The target is an RlpA-like protein double-psi beta-barrel domain-containing protein from Phreatobacter, possibly a single domain of it: MSRFVVSAVFAVACSLLSGSAQAQYAGNMDDTWQSVLRRWVGNGWKPFHEGGYNFQAPSMDGRRFGAGLRAGEPVTFVAICGNCTTVRLIVRDASNTVLVDVTPRSGPSTASLTPRQTSAGSIQLIPIECRRDTCPVRYTSFTPR

The starting design is a 66-residue minibinder: DELERYREEIKKIFDRADLFHAMESKKGGKYYLAVFTRDEKGKKKVHYFEVKSEKDAERLLDLVLQ

Backbone model:
Amino acid sequence: MSRFVVSAVFAVACSLLSGSAQAQYAGNMDDTWQSVLRRWVGNGWKPFHEGGYNFQAPSMDGRRFGAGLRAGEPVTFVAICGNCTTVRLIVRDASNTVLVDVTPRSGPSTASLTPRQTSAGSIQLIPIECRRDTCPVRYTSFTPR
Amino acid sequence: DELERYREEIKKIFDRADLFHAMESKKGGKYYLAVFTRDEKGKKKVHYFEVKSEKDAERLLDLVLQ
Repeated sequence: MSRFVVSAVFAVACSLLSGSAQAQYAGNMDDTWQSVLRRWVGNGWKPFHEGGYNFQAPSMDGRRFGAGLRAGEPVTFVAICGNCTTVRLIVRDASNTVLVDVTPRSGPSTASLTPRQTSAGSIQLIPIECRRDTCPVRYTSFTPR
Repeated sequence: DELERYREEIKKIFDRADLFHAMESKKGGKYYLAVFTRDEKGKKKVHYFEVKSEKDAERLLDLVLQ
């Protein structure tokens, strides 16, 4: 007749013994990423990389990467982070003009666009409310084909 | 200049690729700009451009994005 008392003690003990928030967020990122893939692949979109590009992003300015943009070709960028609330996702063209700048309240960040001009663009990924100097970030692009 | 020669090669890759991502990379103690491409048939390739430092990888990335 002590199952509820044992469960409460076990939950508290597990919380006290767990010193790594990164392990919790790492598992959460994998589950979140599978949900992202299921949503976009389930709607017929192809990811550039199913496992995504994984890196540590500085909390101040994030990381910036090159991202090709083709005129008239729809593309969707999706990013997630660990140890943070969400990702600010900024897509710029070759002239450094901001094409998309999104910051959701929480969870995965998504930017969809059909570029007007072919450009060697960039993507900047900033972990929002990152609790460390760097936070793990994962992203990929998706295209309808 | 070696970085300018790389920039010209990367521009040719961009012109032929259907989709690309470019990012700094470190592999085997060396520094690179990695360019991931997909062609019109969906074939994926990785092109590595070795540089002397992480700062040079950042410079090369900036050159190809202008």

The site centers on the target strand running from R63 to G68. The binder's first strand pairs with it through backbone hydrogen bonds, from F20 to target G68 and from A22 to target G66. Binder L19, H21, M23 and F36 cover an aromatic surface formed by target F48, Y53, F65 and Y139. Around this core, target R70 hydrogen bonds to the binder's backbone, and L65 in the binder's second helix rests against target R64 and S122.

All structures and binding effects described here are model predictions, and experiments might show something different. Each round makes one replacement in the template, the best binder design so far.

## Round 1: A22→R

A22→R, in the binder's first strand, is predicted to destabilize the complex. Alanine pairs through its backbone with target G66, whereas the arginine variant cannot be placed reliably. A long, charged side chain may not fit where the strands meet. The starting design remains the template.

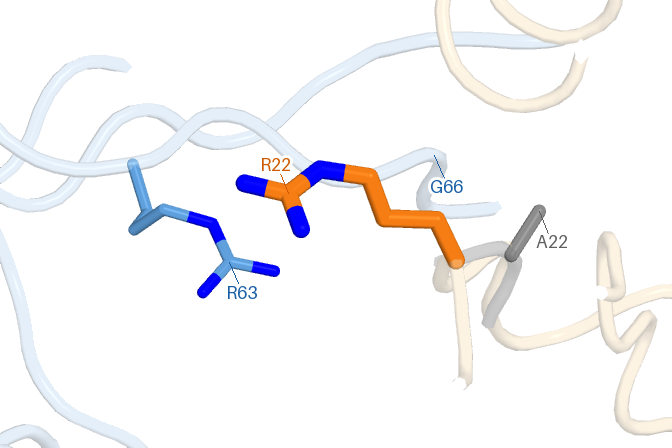
A22→R overlaid on the template's pose near target R63 and G66, with the old side chain gray, the new one orange and target residues blue. These views use one predicted model apiece and draw its polar contacts as dashes; the text goes by what most predictions agree on, which may be fewer bonds.

## Round 2: T37→Q

Predicted affinity is lower with T37→Q, in the second strand, and the replacement is dropped. Both side chains only graze target F48, but hydrogen bonds are lost from binder A17 to target R70 and from binder R38 to target T143. The cost may therefore be indirect.

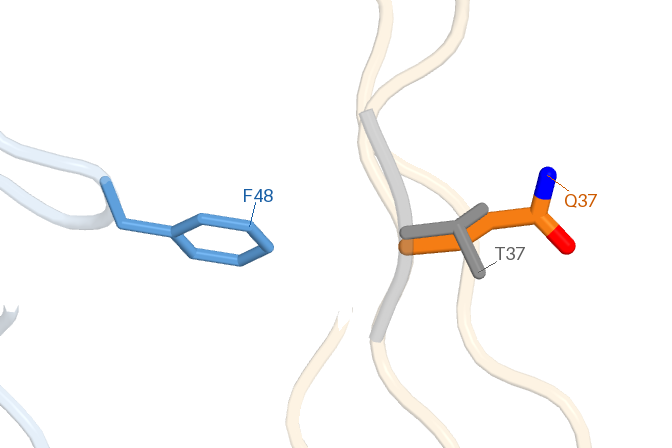
T37→Q beside target F48.

## Round 3: T37→V

The T37→V variant is expected to be a weaker binder, so threonine stays. Contact with target F48 remains marginal, and binder L65 gains packing against target F65, neither of which explains the decline. Valine has nearly the shape of threonine, which suggests a role for the hydroxyl within the binder.

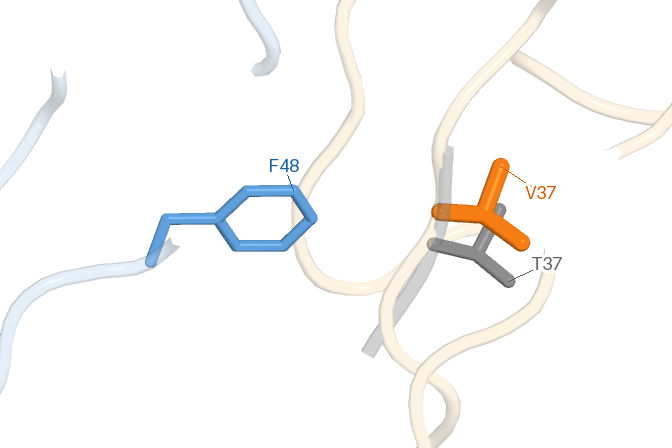
T37→V beside target F48.

## Round 4: F36→K

F36→K, in the second strand, is computed to be unfavorable and is not kept. Lysine lies against target F48 and Y53 just as phenylalanine does. The partners are unchanged, but a flexible, charged chain is probably a poorer match for their rings than a flat, nonpolar one.

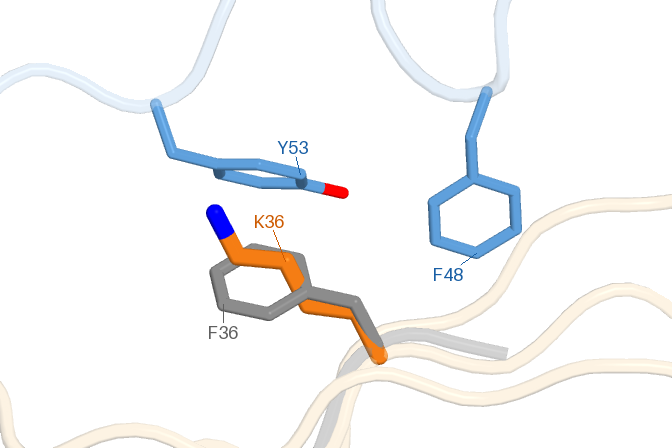
F36→K with target F48 and Y53.

## Round 5: D18→M

D18→M, early in the first strand, lowers predicted affinity. Aspartate makes only glancing contact with target R70, yet the methionine variant has no dependable binding position. Losing a negative charge near that arginine may matter, although the contacts do not establish a cause. The template is unchanged.

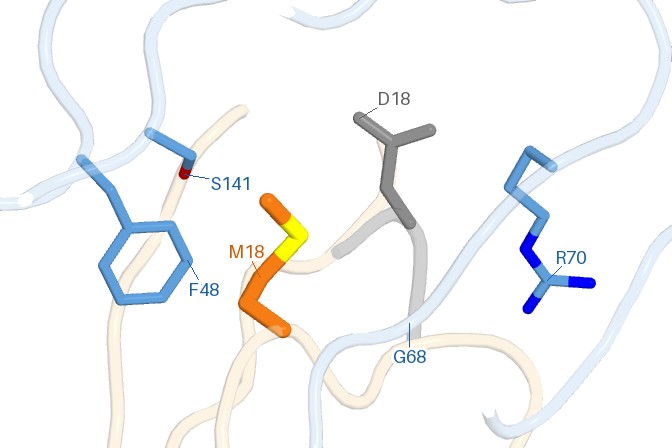
D18→M overlaid on the template's pose, with target F48, G68, R70 and S141.

## Round 6: F36→R

A weaker binder is expected from F36→R, and phenylalanine is retained. Arginine still reaches target F48 and Y53, but the binder shifts. Its F20 leaves target A67, and its H21 loses both packing against target Y53 and a hydrogen bond to target Y139. As with lysine, charge appears ill suited to this aromatic patch.

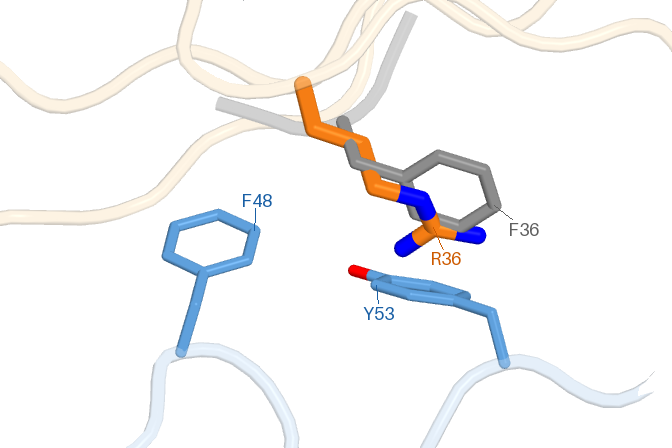
F36→R with target F48 and Y53.

## Round 7: Q66→R

At the binder's C terminus, Q66→R is computed to be unfavorable and is set aside. Glutamine brushes target A94, while arginine finds no lasting partner on the target. So small a difference in contact does not clearly account for the result.

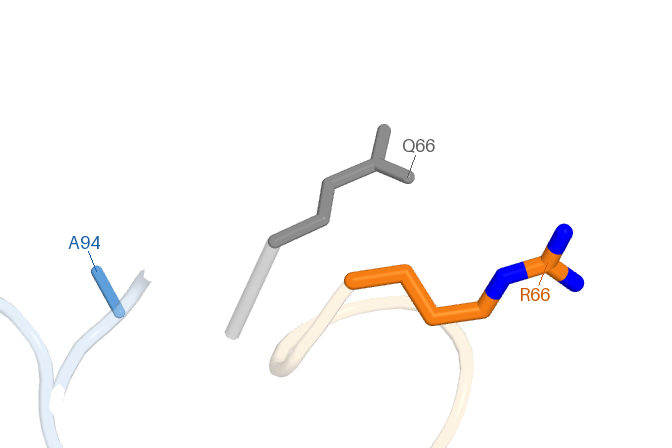
Q66→R near target A94.

## Round 8: F20→P

F20→P, in the first strand, is predicted to destabilize the complex and is discarded. Phenylalanine covers target A67, G68 and A120 while its backbone pairs with G68. With proline, no reliable arrangement emerges. Proline lacks an amide hydrogen and fits poorly in strands, so it probably disrupts the pairing as well as removing the aromatic ring.

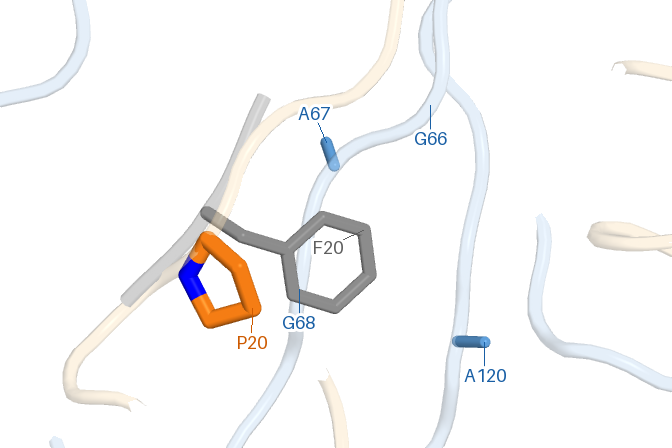
F20→P overlaid on the template's pose, with target G66, A67, G68 and A120.

## Round 9: L65→W

Predicted affinity is much lower with L65→W, in the second helix. Leucine sits against target R64 and S122, whereas the placement of the tryptophan variant is uncertain. The bulky indole may not fit between the helix and the target's strands. Leucine stays in the template.

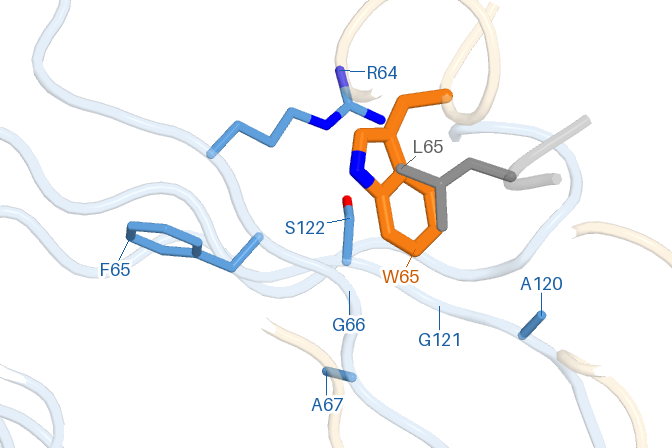
L65→W with target R64 to A67 and A120 to S122.

## Round 10: S25→V

Predicted affinity is much higher with S25→V, in the first strand, and this variant becomes the template. Neither side chain holds a persistent contact with the target. Elsewhere, binder H21 trades packing against target Y53 for F65, binder E24 loses its salt bridge with target R63, and binder L65 leaves target S122.

These changes do not explain the gain. Valine favors strand conformations more than serine does, so it may help hold the binding strand in shape.

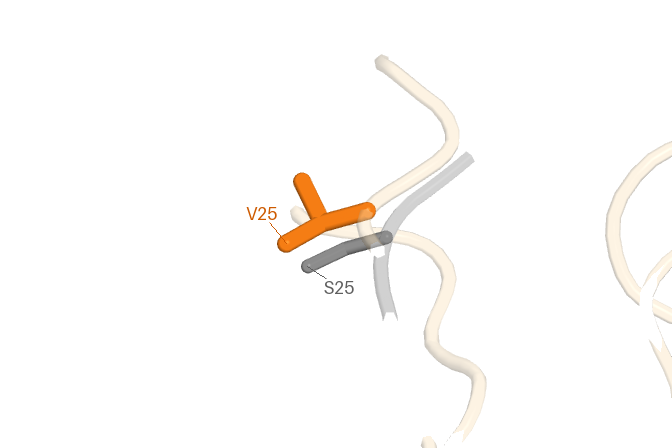
S25→V, with no target residue close enough to be drawn.

## Round 11: H21→Y

H21→Y, in the middle of the first strand, is computed to be strongly unfavorable and is not adopted. Histidine contacts target F48, F65, A67 and Y139 and hydrogen bonds to Y139. Tyrosine packs against only Y53 and Y139, without that bond.

Among other changes, the salt bridge from binder E24 to target R63 returns, but the one from binder D62 to target R64 is lost, as is the backbone hydrogen bond from binder D18 to target R70. The larger ring probably cannot put its polar group where this site needs one.

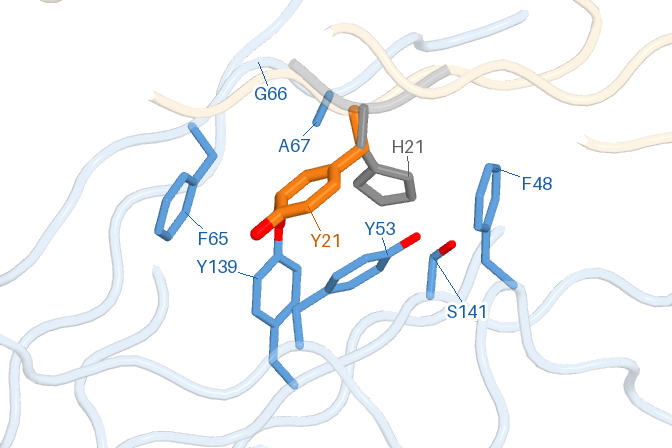
H21→Y among target F48, Y53, F65, A67, Y139 and S141.

## Round 12: L61→E

With L61→E, in the second helix, the design is expected to be a much weaker binder, and the template stands. Leucine lightly touches target R64, F65 and G66, while glutamate packs against F65 and hydrogen bonds to the G66 backbone.

Binder H21 and E24 gain contacts too, but binder M23 leaves target Y139 and binder D62 loses its salt bridge with target R64. The cost of partly burying a carboxylate may outweigh the added contacts.

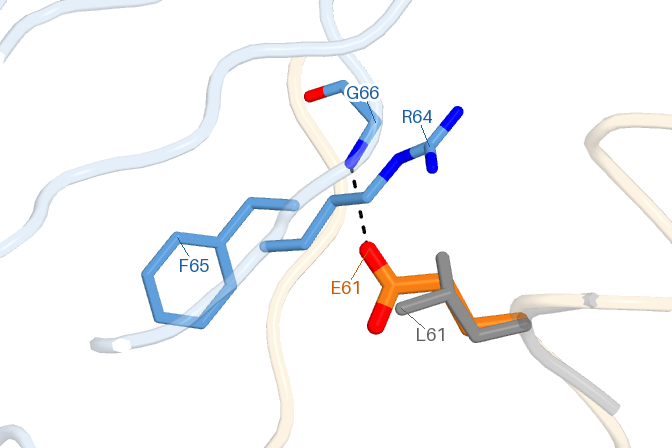
L61→E with target R64, F65 and G66.

## Round 13: F36→E

F36→E is predicted to destabilize the complex and is rejected. Where phenylalanine lies against target F48 and Y53, glutamate contacts F48 and H49 and hydrogen bonds to H49 and Y53. Binder H21 gains contact with target Y53, but binder A17 loses its bond to target R70 and binder M23 leaves target Y139. Both signs of charge fare poorly at this position, suggesting that nonpolar packing is what matters.

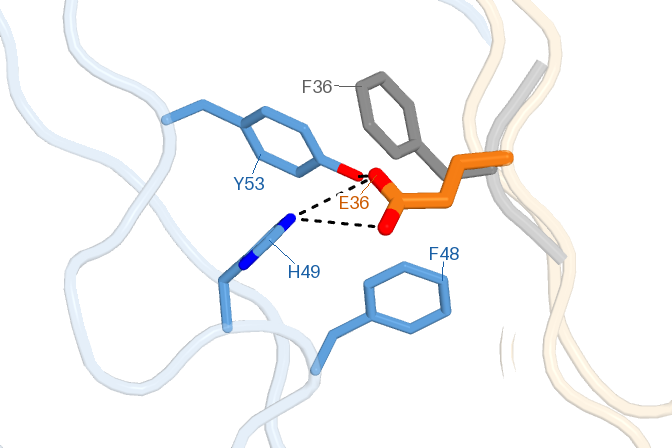
F36→E with target F48, H49 and Y53.

## Round 14: L19→Y

L19→Y, in the first strand, is predicted to stabilize the complex and joins V25 in the template. Tyrosine preserves leucine's packing against target F48 and T143, extends to target R70 and hydrogen bonds to target E73. Binder H21 regains target Y53, and binder D18 no longer sits close to the like charge of target E73. A ring tipped with a hydroxyl plausibly suits this border between aromatic and charged residues.

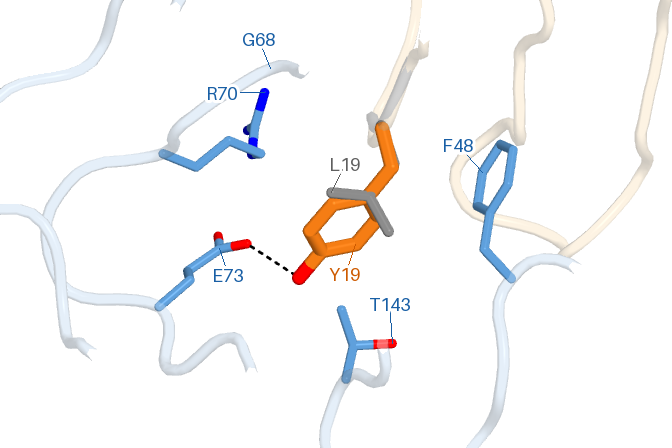
L19→Y with target F48, G68, R70, E73 and T143.

## Round 15: L65→M

A much weaker binder is expected from L65→M, so leucine is kept. In this template, leucine rests on target G66 and A120, while methionine contacts G66 and S122. Packing is also lost between binder Y19 and target R70, and between binder L61 and target R64. Taken with the tryptophan result, this suggests that leucine's compact, branched shape matters beyond its hydrophobicity.

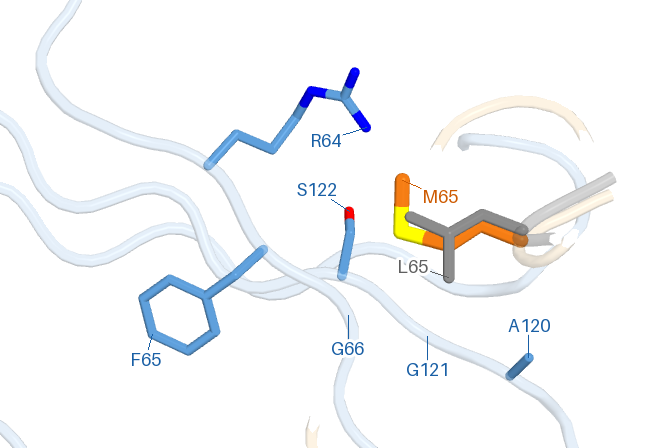
L65→M with target R64 to G66 and A120 to S122.

## Round 16: L61→E

L61→E, now made in the template carrying Y19, is computed to be strongly unfavorable and is again dropped. Leucine's packing against target R64 gives way to glutamate's against target F65. Some contacts form elsewhere, including the salt bridge from binder E24 to target R63, but binder Y19, H21 and M23 lose target R70, A67 and Y139, respectively. In both templates, a charge here appears to disturb how the first strand sits.

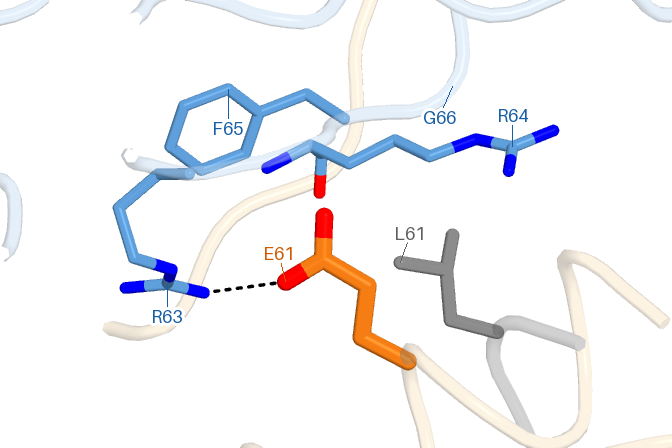
L61→E with target R63, R64, F65 and G66.

## Round 17: H21→E

The H21→E variant is expected to be a stronger binder and becomes the template. Glutamate gives up histidine's packing against target Y53 and F65 but retains F48, A67 and Y139. It keeps the hydrogen bond to Y139 and adds bonds to target H49 and S141. Binder Y19 meanwhile moves its packing from target R70 and T143 to G68 and S141, also hydrogen bonding to S141.

Unlike tyrosine at position 21, the carboxylate seems well placed to accept hydrogen bonds from the surrounding side chains, which may repay the cost of bringing a charge into the interface.

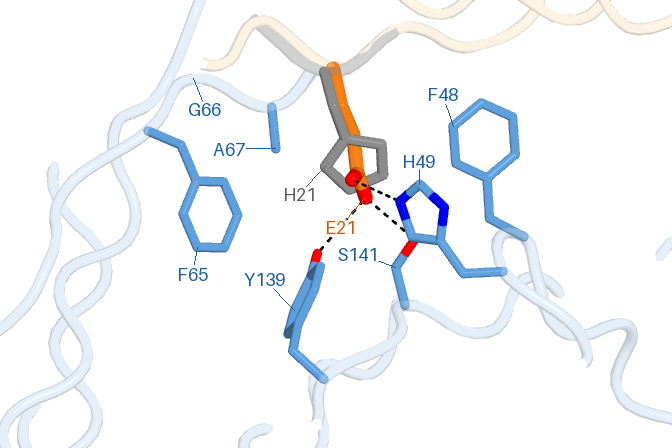
H21→E among target F48, H49, F65, A67, Y139 and S141.

## Round 18: M23→R

M23→R, in the first strand, sharply lowers predicted affinity and is not carried forward. Methionine spans target Y53, F65 and Y139, whereas arginine reaches only the first two. Binder E21 also leaves target A67, and backbone hydrogen bonds are lost between binder E24 and target R63 and between binder K44 and target P47. This aromatic cluster probably accommodates a nonpolar thioether more readily than a charged guanidinium group.

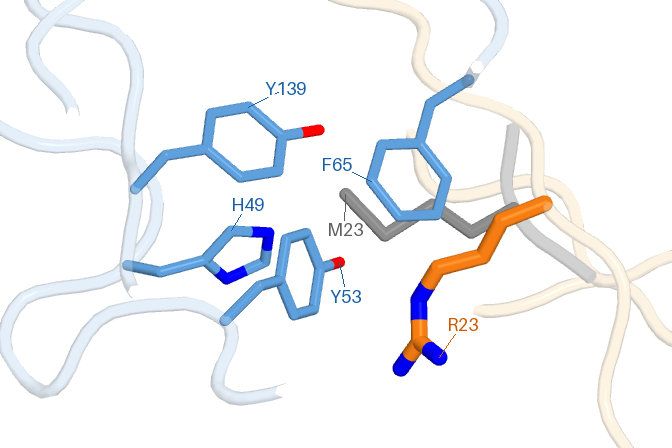
M23→R with target H49, Y53, F65 and Y139.

## Final design

The best design carries L19→Y, H21→E and S25→V, and its predicted affinity is much higher than that of the starting design. Its interface is modelled with confidence.

Final sequence: DELERYREEIKKIFDRADYFEAMEVKKGGKYYLAVFTRDEKGKKKVHYFEVKSEKDAERLLDLVLQ

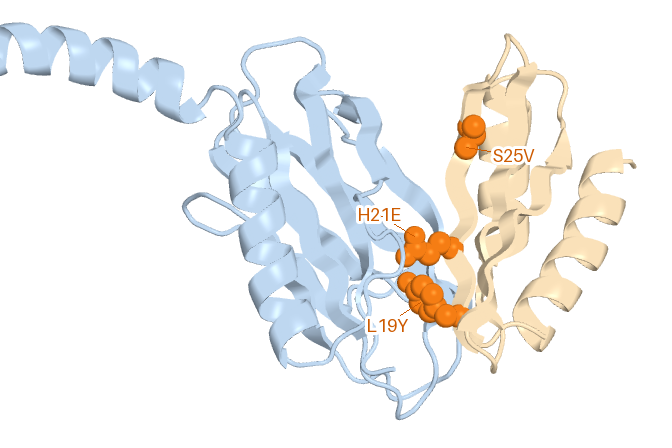
The whole final complex, with the target pale blue, the binder pale orange and the side chains at L19→Y, H21→E and S25→V as orange spheres.

## What the predictions favor

The predictions favor a binder strand that pairs with target G66 and G68, with phenylalanine at binder position 20 and a small residue at 22. Along it, tyrosine at 19 combines packing against target F48 with hydrogen bonding, and glutamate at 21 engages target H49, Y139 and S141. Valine at 25 is strongly favored without steady target contact, possibly because it supports the strand.

The target's aromatic surface is best matched by nonpolar side chains, methionine at binder position 23 and phenylalanine at 36. In the second helix, leucine is preferred at both 61 and 65. Binder D18, T37 and Q66 also outperform the alternatives tried, for less clear reasons.

The predictions argue against proline at binder position 20, tyrosine at 21, arginine at 22 or 23, either charge at 36, glutamate at 61, and a longer or bulkier residue at 65. New hydrogen bonds alone are not enough: glutamate can form them at 21, 36 and 61, but is favored only at 21, where it replaces an already polar residue and faces a cluster of hydrogen-bond donors.